Design review of a minibinder against dTDP-4-dehydrorhamnose 3,5-epimerase

This site on dTDP-4-dehydrorhamnose 3,5-epimerase from Pseudomonadota asks a binder to match an exposed strand and a neighboring loop at once. Backbone groups, hydrophobic side chains and charges lie close together, and any polar group the binder covers needs a partner to replace the water it loses. The structures and binding effects described here all come from prediction rather than measurement.

Target sequence: MIFTRTALDGLIVLRAEPRGDARGDFARLWCAADFAAAGVPFAPSQISLSRNHARHTLRGLHWQAAPHAETKLVRPQAGRIFDVAADLRPGSRTYRQWLGLELDAGRMDALLIPAGFAHGFLTLTENAEVLYMIDTPYAPAAVRGARFDDPALGIVWPAAPALVGEKDLLWPAL

Starting design, a 66-residue minibinder: MLSREERRKEFRKARKKLEKELEDKDVVLFIYYNDGDKIILVGIYIDPETGEEKPIIIELDKRKKN

In silico complex, binder last:
Amino acid sequence: MIFTRTALDGLIVLRAEPRGDARGDFARLWCAADFAAAGVPFAPSQISLSRNHARHTLRGLHWQAAPHAETKLVRPQAGRIFDVAADLRPGSRTYRQWLGLELDAGRMDALLIPAGFAHGFLTLTENAEVLYMIDTPYAPAAVRGARFDDPALGIVWPAAPALVGEKDLLWPAL
Amino acid sequence: MLSREERRKEFRKARKKLEKELEDKDVVLFIYYNDGDKIILVGIYIDPETGEEKPIIIELDKRKKN
Repeated sequence: MIFTRTALDGLIVLRAEPRGDARGDFARLWCAADFAAAGVPFAPSQISLSRNHARHTLRGLHWQAAPHAETKLVRPQAGRIFDVAADLRPGSRTYRQWLGLELDAGRMDALLIPAGFAHGFLTLTENAEVLYMIDTPYAPAAVRGARFDDPALGIVWPAAPALVGEKDLLWPAL
Repeated sequence: MLSREERRKEFRKARKKLEKELEDKDVVLFIYYNDGDKIILVGIYIDPETGEEKPIIIELDKRKKN
């Protein structure tokens, strides 16, 4: 696994190292030893799958408030997505900055999103499947969100969303 | 400062330019981010002659008209 640190402290691009032959390939998607060797603390306790039928489906932006803040490892399992993380950590040098990454399931790359970041994605293909590894249980009372188009973040999406859930349109301004 | 609609138009134009520059390359990463004043688009590809990763970078300054 290749750990590429970003300008946003703790936000890390994981690039898979698939090994293959004429049958196909094999890659580690998570490895406790590789994370420990990289000095990146992450101990997932849940794996979840998001299935998205339509192209340009948008989900987010979401996070859980302390003490239920979560670290997430996010990758497409099928299709392509534009994956976004925005820094909402109080006092951060990069407060309200964001990074977006085009992820293709065929590459098996992922975004490691630390606690205190908002997360969302836009699907770039139909039938995109998004795999989550998360270190913190779902806590409904701690769920927070922001609109994908909140001007305080200024996220630039590669396409206009065709489908957004009603709750994601109703988040308060930051 | 550009309006929100003008920024989106400039971004799409820059993204299309980056896609054209990368269309015949082995693309490893395609990243967009802001650093406060700029939107930065990065495509990283493998140089077929050296095997090295190389970037193509386009910067959009939020404060200036282009």

In the starting model, the binder's first strand pairs with the target strand running from W98 to E102, and its first helix lies against the target loop around V156 and P158. Each mutant is made from and compared with the working design, the best so far, which at first is this starting sequence.

The first mutant is N34L. Binder N34, in the first strand, rests against target Q97 and W98 and hydrogen-bonds to W98 through both backbone and side chain. The edit is predicted to weaken binding greatly, and the mutant has no reliable placement on the target. Leucine may fit poorly beside the polar backbone there, though without a trustworthy structure the cause is uncertain.

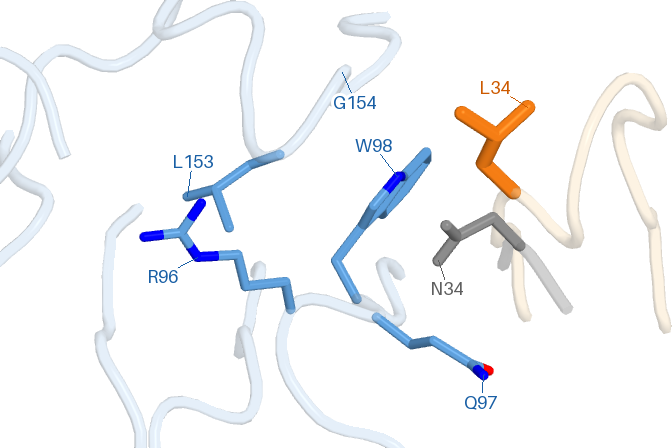
Binder edit N34L near target Q97 and W98, with the old side chain in gray, the new one in orange and target residues in blue. Here and below, any dashes link polar atoms that lie close in one sampled model; the description keeps to bonds found in a majority of the models.

Y32K changes the same strand. Binder Y32 contacts target F82, W98 and E102, hydrogen-bonds to E102 and pairs its backbone with target G100. This mutant is expected to be a much weaker binder. No dependable complex emerges, perhaps because lysine brings a charge into a partly covered, aromatic patch.

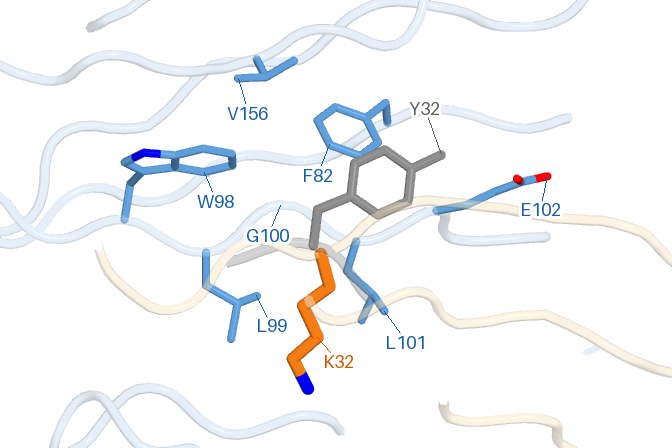
Binder edit Y32K among target F82, W98, G100 and E102.

Next door, I31S replaces an isoleucine that lies against target L99 and L101. The calculation strongly disfavors it and cannot settle on a bound arrangement. Serine probably gives up both the hydrophobic contact with these leucines and isoleucine's preference for a strand conformation.

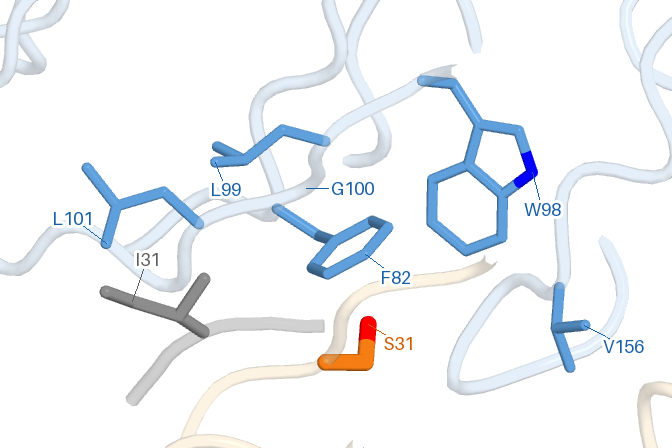
Binder edit I31S, overlaid on the earlier design's pose, near target L99 and L101.

Y33W enlarges a first-strand ring that leans on target L99. The modelled interaction gets weaker, and the binder's position becomes uncertain. The larger indole may be hard to accommodate beside the paired strands.

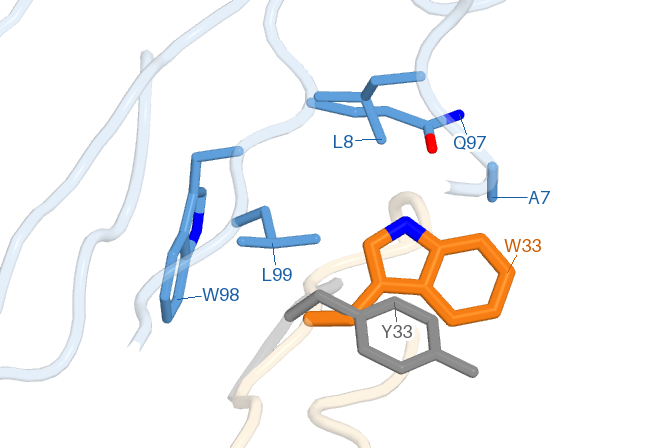
Binder edit Y33W with target Q97, W98 and L99.

G36S adds a side chain in the loop after that strand, where the glycine only grazes target Q97. The edit is expected to hurt. There is no reliable complex to explain why, but the turn may need backbone angles that glycine adopts more easily than serine.

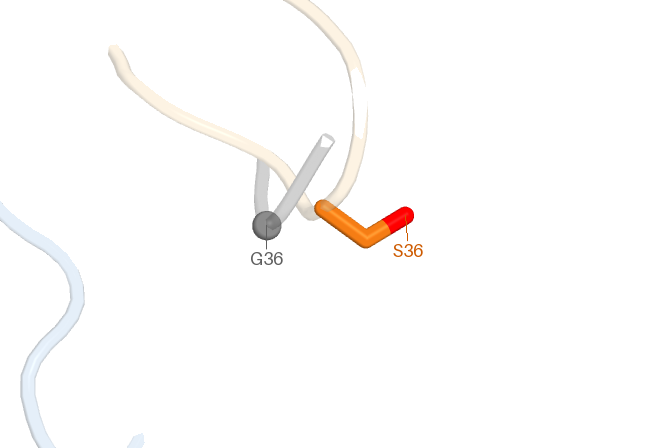
Binder edit G36S, with no target residue near enough to be drawn.

R4Y sits near the start of the first helix, where the arginine makes only glancing contact with target D149 and P151. It is predicted to strengthen binding and enters the working design. Y4 lies against target D149 and hydrogen-bonds to the backbone of target I155, which suggests that a rigid ring with a hydroxyl holds this loop better than a flexible arginine. Elsewhere, binder R12 reaches target P158 and binder E19 approaches the like-charged target E102. Binder I31 loses contact with target L101, and binder N34 loses its backbone pairing with target W98.

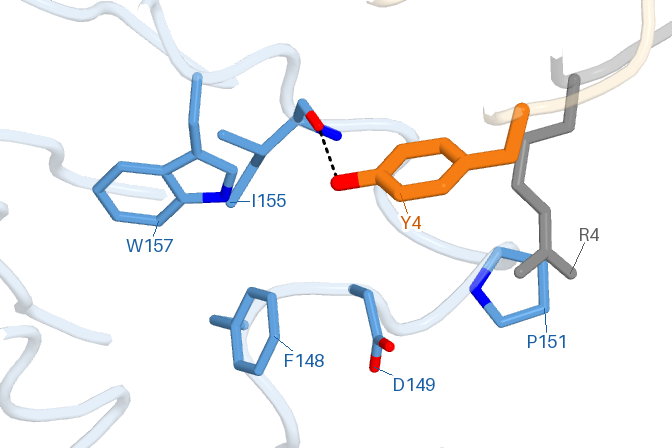
Binder edit R4Y beside target D149, P151 and I155.

In the second strand, I39M alters a residue that now touches target W98 and V156. The mutant is disfavored by the calculation. Methionine keeps both partners, but binder F11 loses target W157 and binder R12 loses target P158. The branched isoleucine may be better at supporting the helix against the target loop.

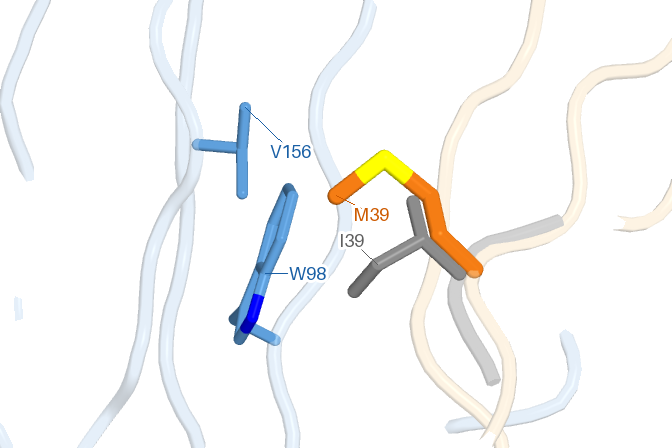
Binder edit I39M with target W98 and V156.

V28F changes a first-strand residue whose backbone hydrogen-bonds to target R107. The modelled interaction gets much weaker. Phenylalanine keeps that bond and adds contact with target R15, so its own contacts do not explain the result. Although the strand gains contacts, binder F11, R12 and R15 lose theirs with target W157 or P158, suggesting that the bulky ring shifts the binder at the helix's expense.

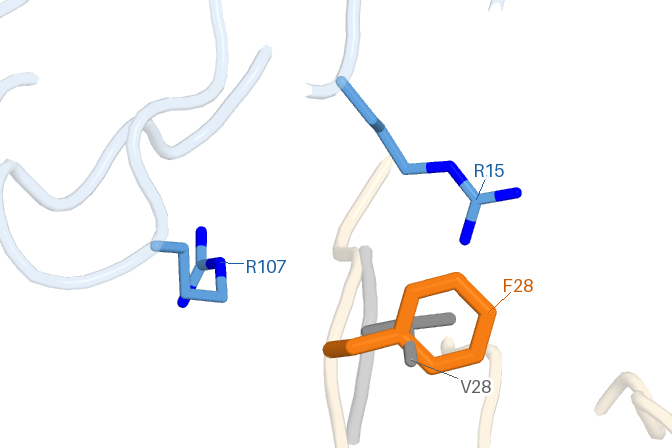
Binder edit V28F beside target R15 and R107.

N34W replaces the asparagine that, in the working design, still touches target Q97 and W98 and hydrogen-bonds to the W98 backbone. It is expected to hurt badly, and no credible bound structure results. Together with N34L, this suggests that large hydrophobic side chains fit poorly at this end of the strand.

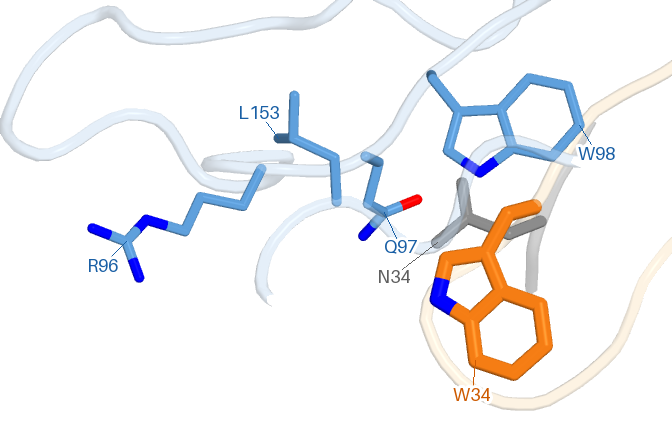
Binder edit N34W near target R96, Q97 and W98.

V28D puts an acid at the position whose backbone bonds to target R107. The mutant is expected to be a far weaker binder, with no well-defined position on the target. The nearby target arginines might seem to invite aspartate, but it is a poor strand former and costly to strip of water. Both substitutions at 28 are consistent with a need for valine's compact, branched shape.

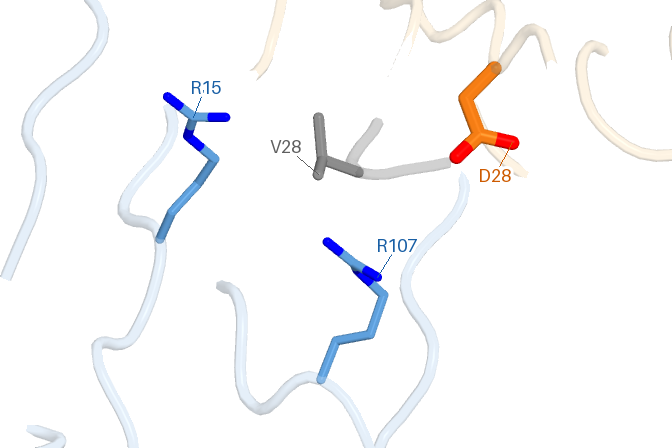
Binder edit V28D, overlaid on the earlier design's pose, with target R15 and R107.

Y32S+N34P changes two first-strand residues together. Binder Y32 touches target F82 and E102 and hydrogen-bonds to E102 and the G100 backbone, while binder N34 meets target Q97 and W98. The pair is predicted to strengthen binding greatly, and both edits are carried forward. S32 keeps only the backbone pairing with target G100, and P34 rests against target W98. Binder F11 now reaches target F82, binder R15 lies against target E102, and binder R8 gains target A159. Binder V28 loses its bond to target R107, Y33 eases away from target L99, and E19 no longer sits close to target E102.

A small residue at 32 may let the helix settle onto surface the tyrosine occupied, while proline offers the target tryptophan a compact, rigid partner. Neither edit is tested alone, so the credit belongs to the pair. The earlier losses at these positions evidently do not mean that tyrosine and asparagine are indispensable.

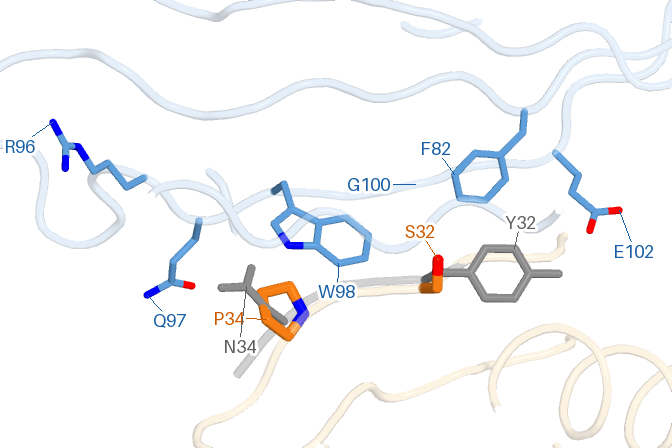
Binder edits Y32S+N34P with target F82, W98, G100 and E102.

R8N shortens a first-helix residue that lies along target A159 and A160. The calculation favors it, and it joins the working design. N8 contacts target V156 and hydrogen-bonds to the backbone of target W157. Binder R12 also gains a bond to that backbone and contact with target A159, and the bond from Y4 to the target I155 backbone is re-established. A short amide probably suits the loop's exposed backbone while leaving room for R12.

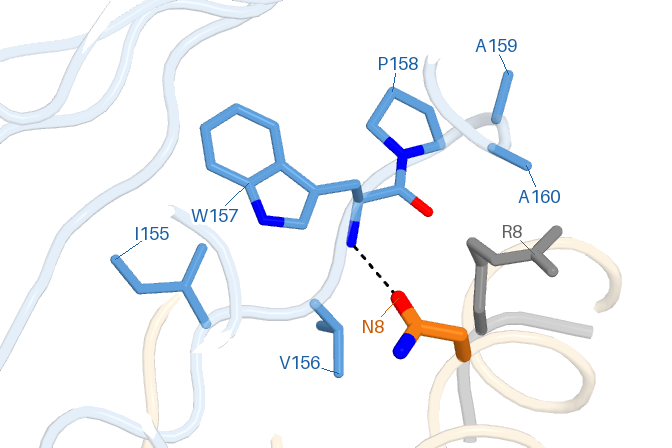
Binder edit R8N along the target loop from I155 to A160.

E52K reverses a charge in the third strand, at a residue with no lasting target contact. Predicted binding is essentially unchanged, and the working design keeps E52. Lysine finds no steady partner either, as would be expected outside the interface.

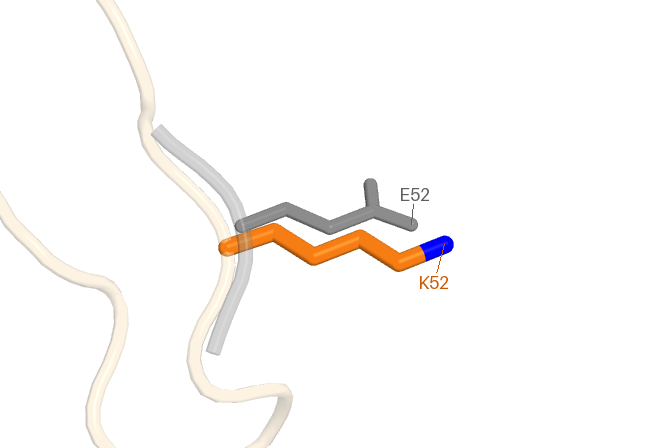
Binder edit E52K, with no target residue close enough to show.

N8E+Y33F combines a helix edit with a strand edit. Binder N8 touches target V156 and bonds to the W157 backbone, whereas binder Y33 now only brushes target W98 and L99. The pair is strongly disfavored by the calculation, leaving no trustworthy complex. Glutamate is longer than asparagine, is charged and cannot donate a side-chain hydrogen bond, which offers a possible cause, but this mutant alone cannot separate the edits.

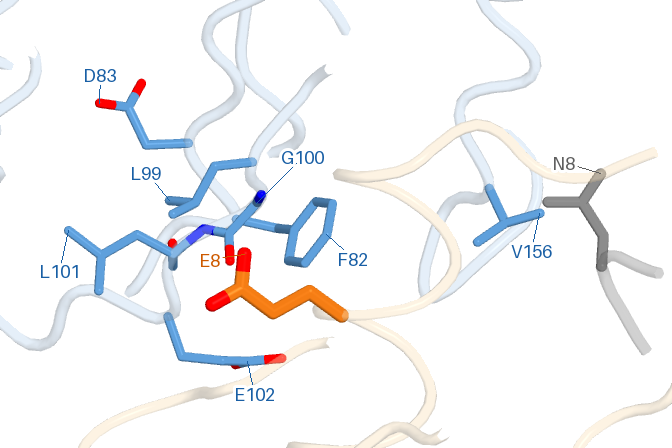
Binder edit N8E, overlaid on the earlier design's pose, with target residues including F82, E102 and V156.

R12Y replaces a helix arginine that lies against target P158 and A159 and hydrogen-bonds to the backbone of W157 and A159. The edit is predicted to weaken binding. Tyrosine makes only marginal contact with target P158, while binder N8 loses target V156 and binder I31 loses target L101. A stiff ring probably cannot reproduce the way arginine reaches out and donates hydrogen bonds to the loop.

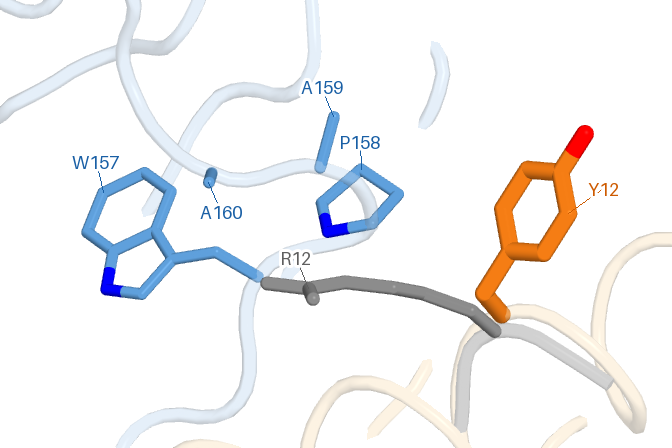
Binder edit R12Y beside target W157, P158 and A159.

Y33F alone removes the hydroxyl from the ring that skims target W98 and L99. The modelled interaction stays about the same, and Y33 is retained. Phenylalanine makes the same light contacts, so the hydroxyl appears to matter little. This points to N8E as the likely source of the loss in N8E+Y33F.

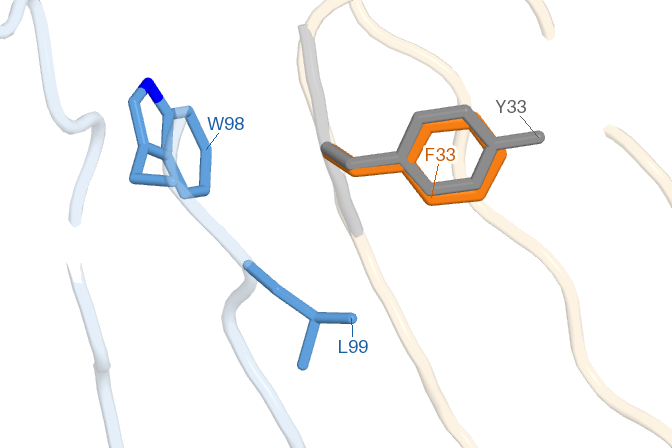
Binder edit Y33F next to target W98 and L99.

The best design overall carries R4Y+R8N+Y32S+N34P. It is expected to be a much stronger binder than the starting design, and its interface is predicted with confidence.

Final sequence: MLSYEERNKEFRKARKKLEKELEDKDVVLFISYPDGDKIILVGIYIDPETGEEKPIIIELDKRKKN

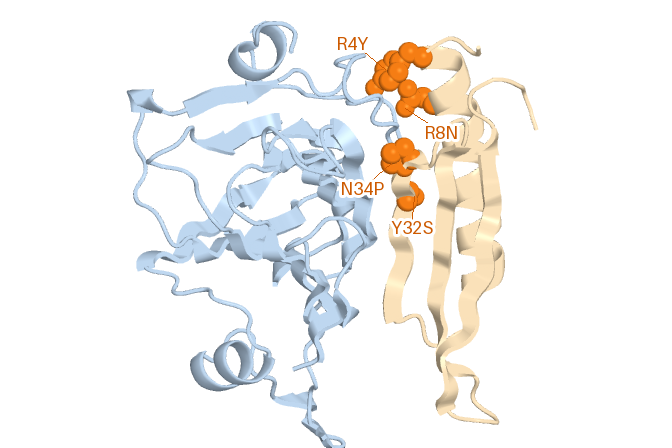
The whole final complex, with the target in pale blue, the binder in pale orange and side chains that differ from the start as orange spheres.

The predictions favor a binder that pairs a strand with the backbone of target G100 and E102 while holding a helix close to the target loop from I155 to A159. On the strand, binder F30 and S32 supply the pairing, and hydrophobic I31 covers target L99 and L101. Compact V28 is preferred beside target R15, and a small serine at 32 is favored together with a proline at 34 against target W98. Position 33 accepts tyrosine or phenylalanine, and branched I39 is preferred to methionine against target V156.

On the helix, the predictions favor side chains that hydrogen-bond to the target loop's backbone: tyrosine at 4, asparagine at 8 and arginine at 12. Binder F11 provides hydrophobic contact with target F82 and V156 through P158. Modelled salt bridges join binder R15 to target E102, binder E19 to target R80 and binder E53 to target R15, although no mutant tests these residues, F11 or F30 directly.

The calculations argue against bulk or an acid at binder position 28, serine at 31 or 36, lysine at 32, tryptophan at 33, large hydrophobic residues at 34, tyrosine at 12 and probably an acid at 8. They also caution against adding contact along the strand when it costs the helix its hold on the target loop.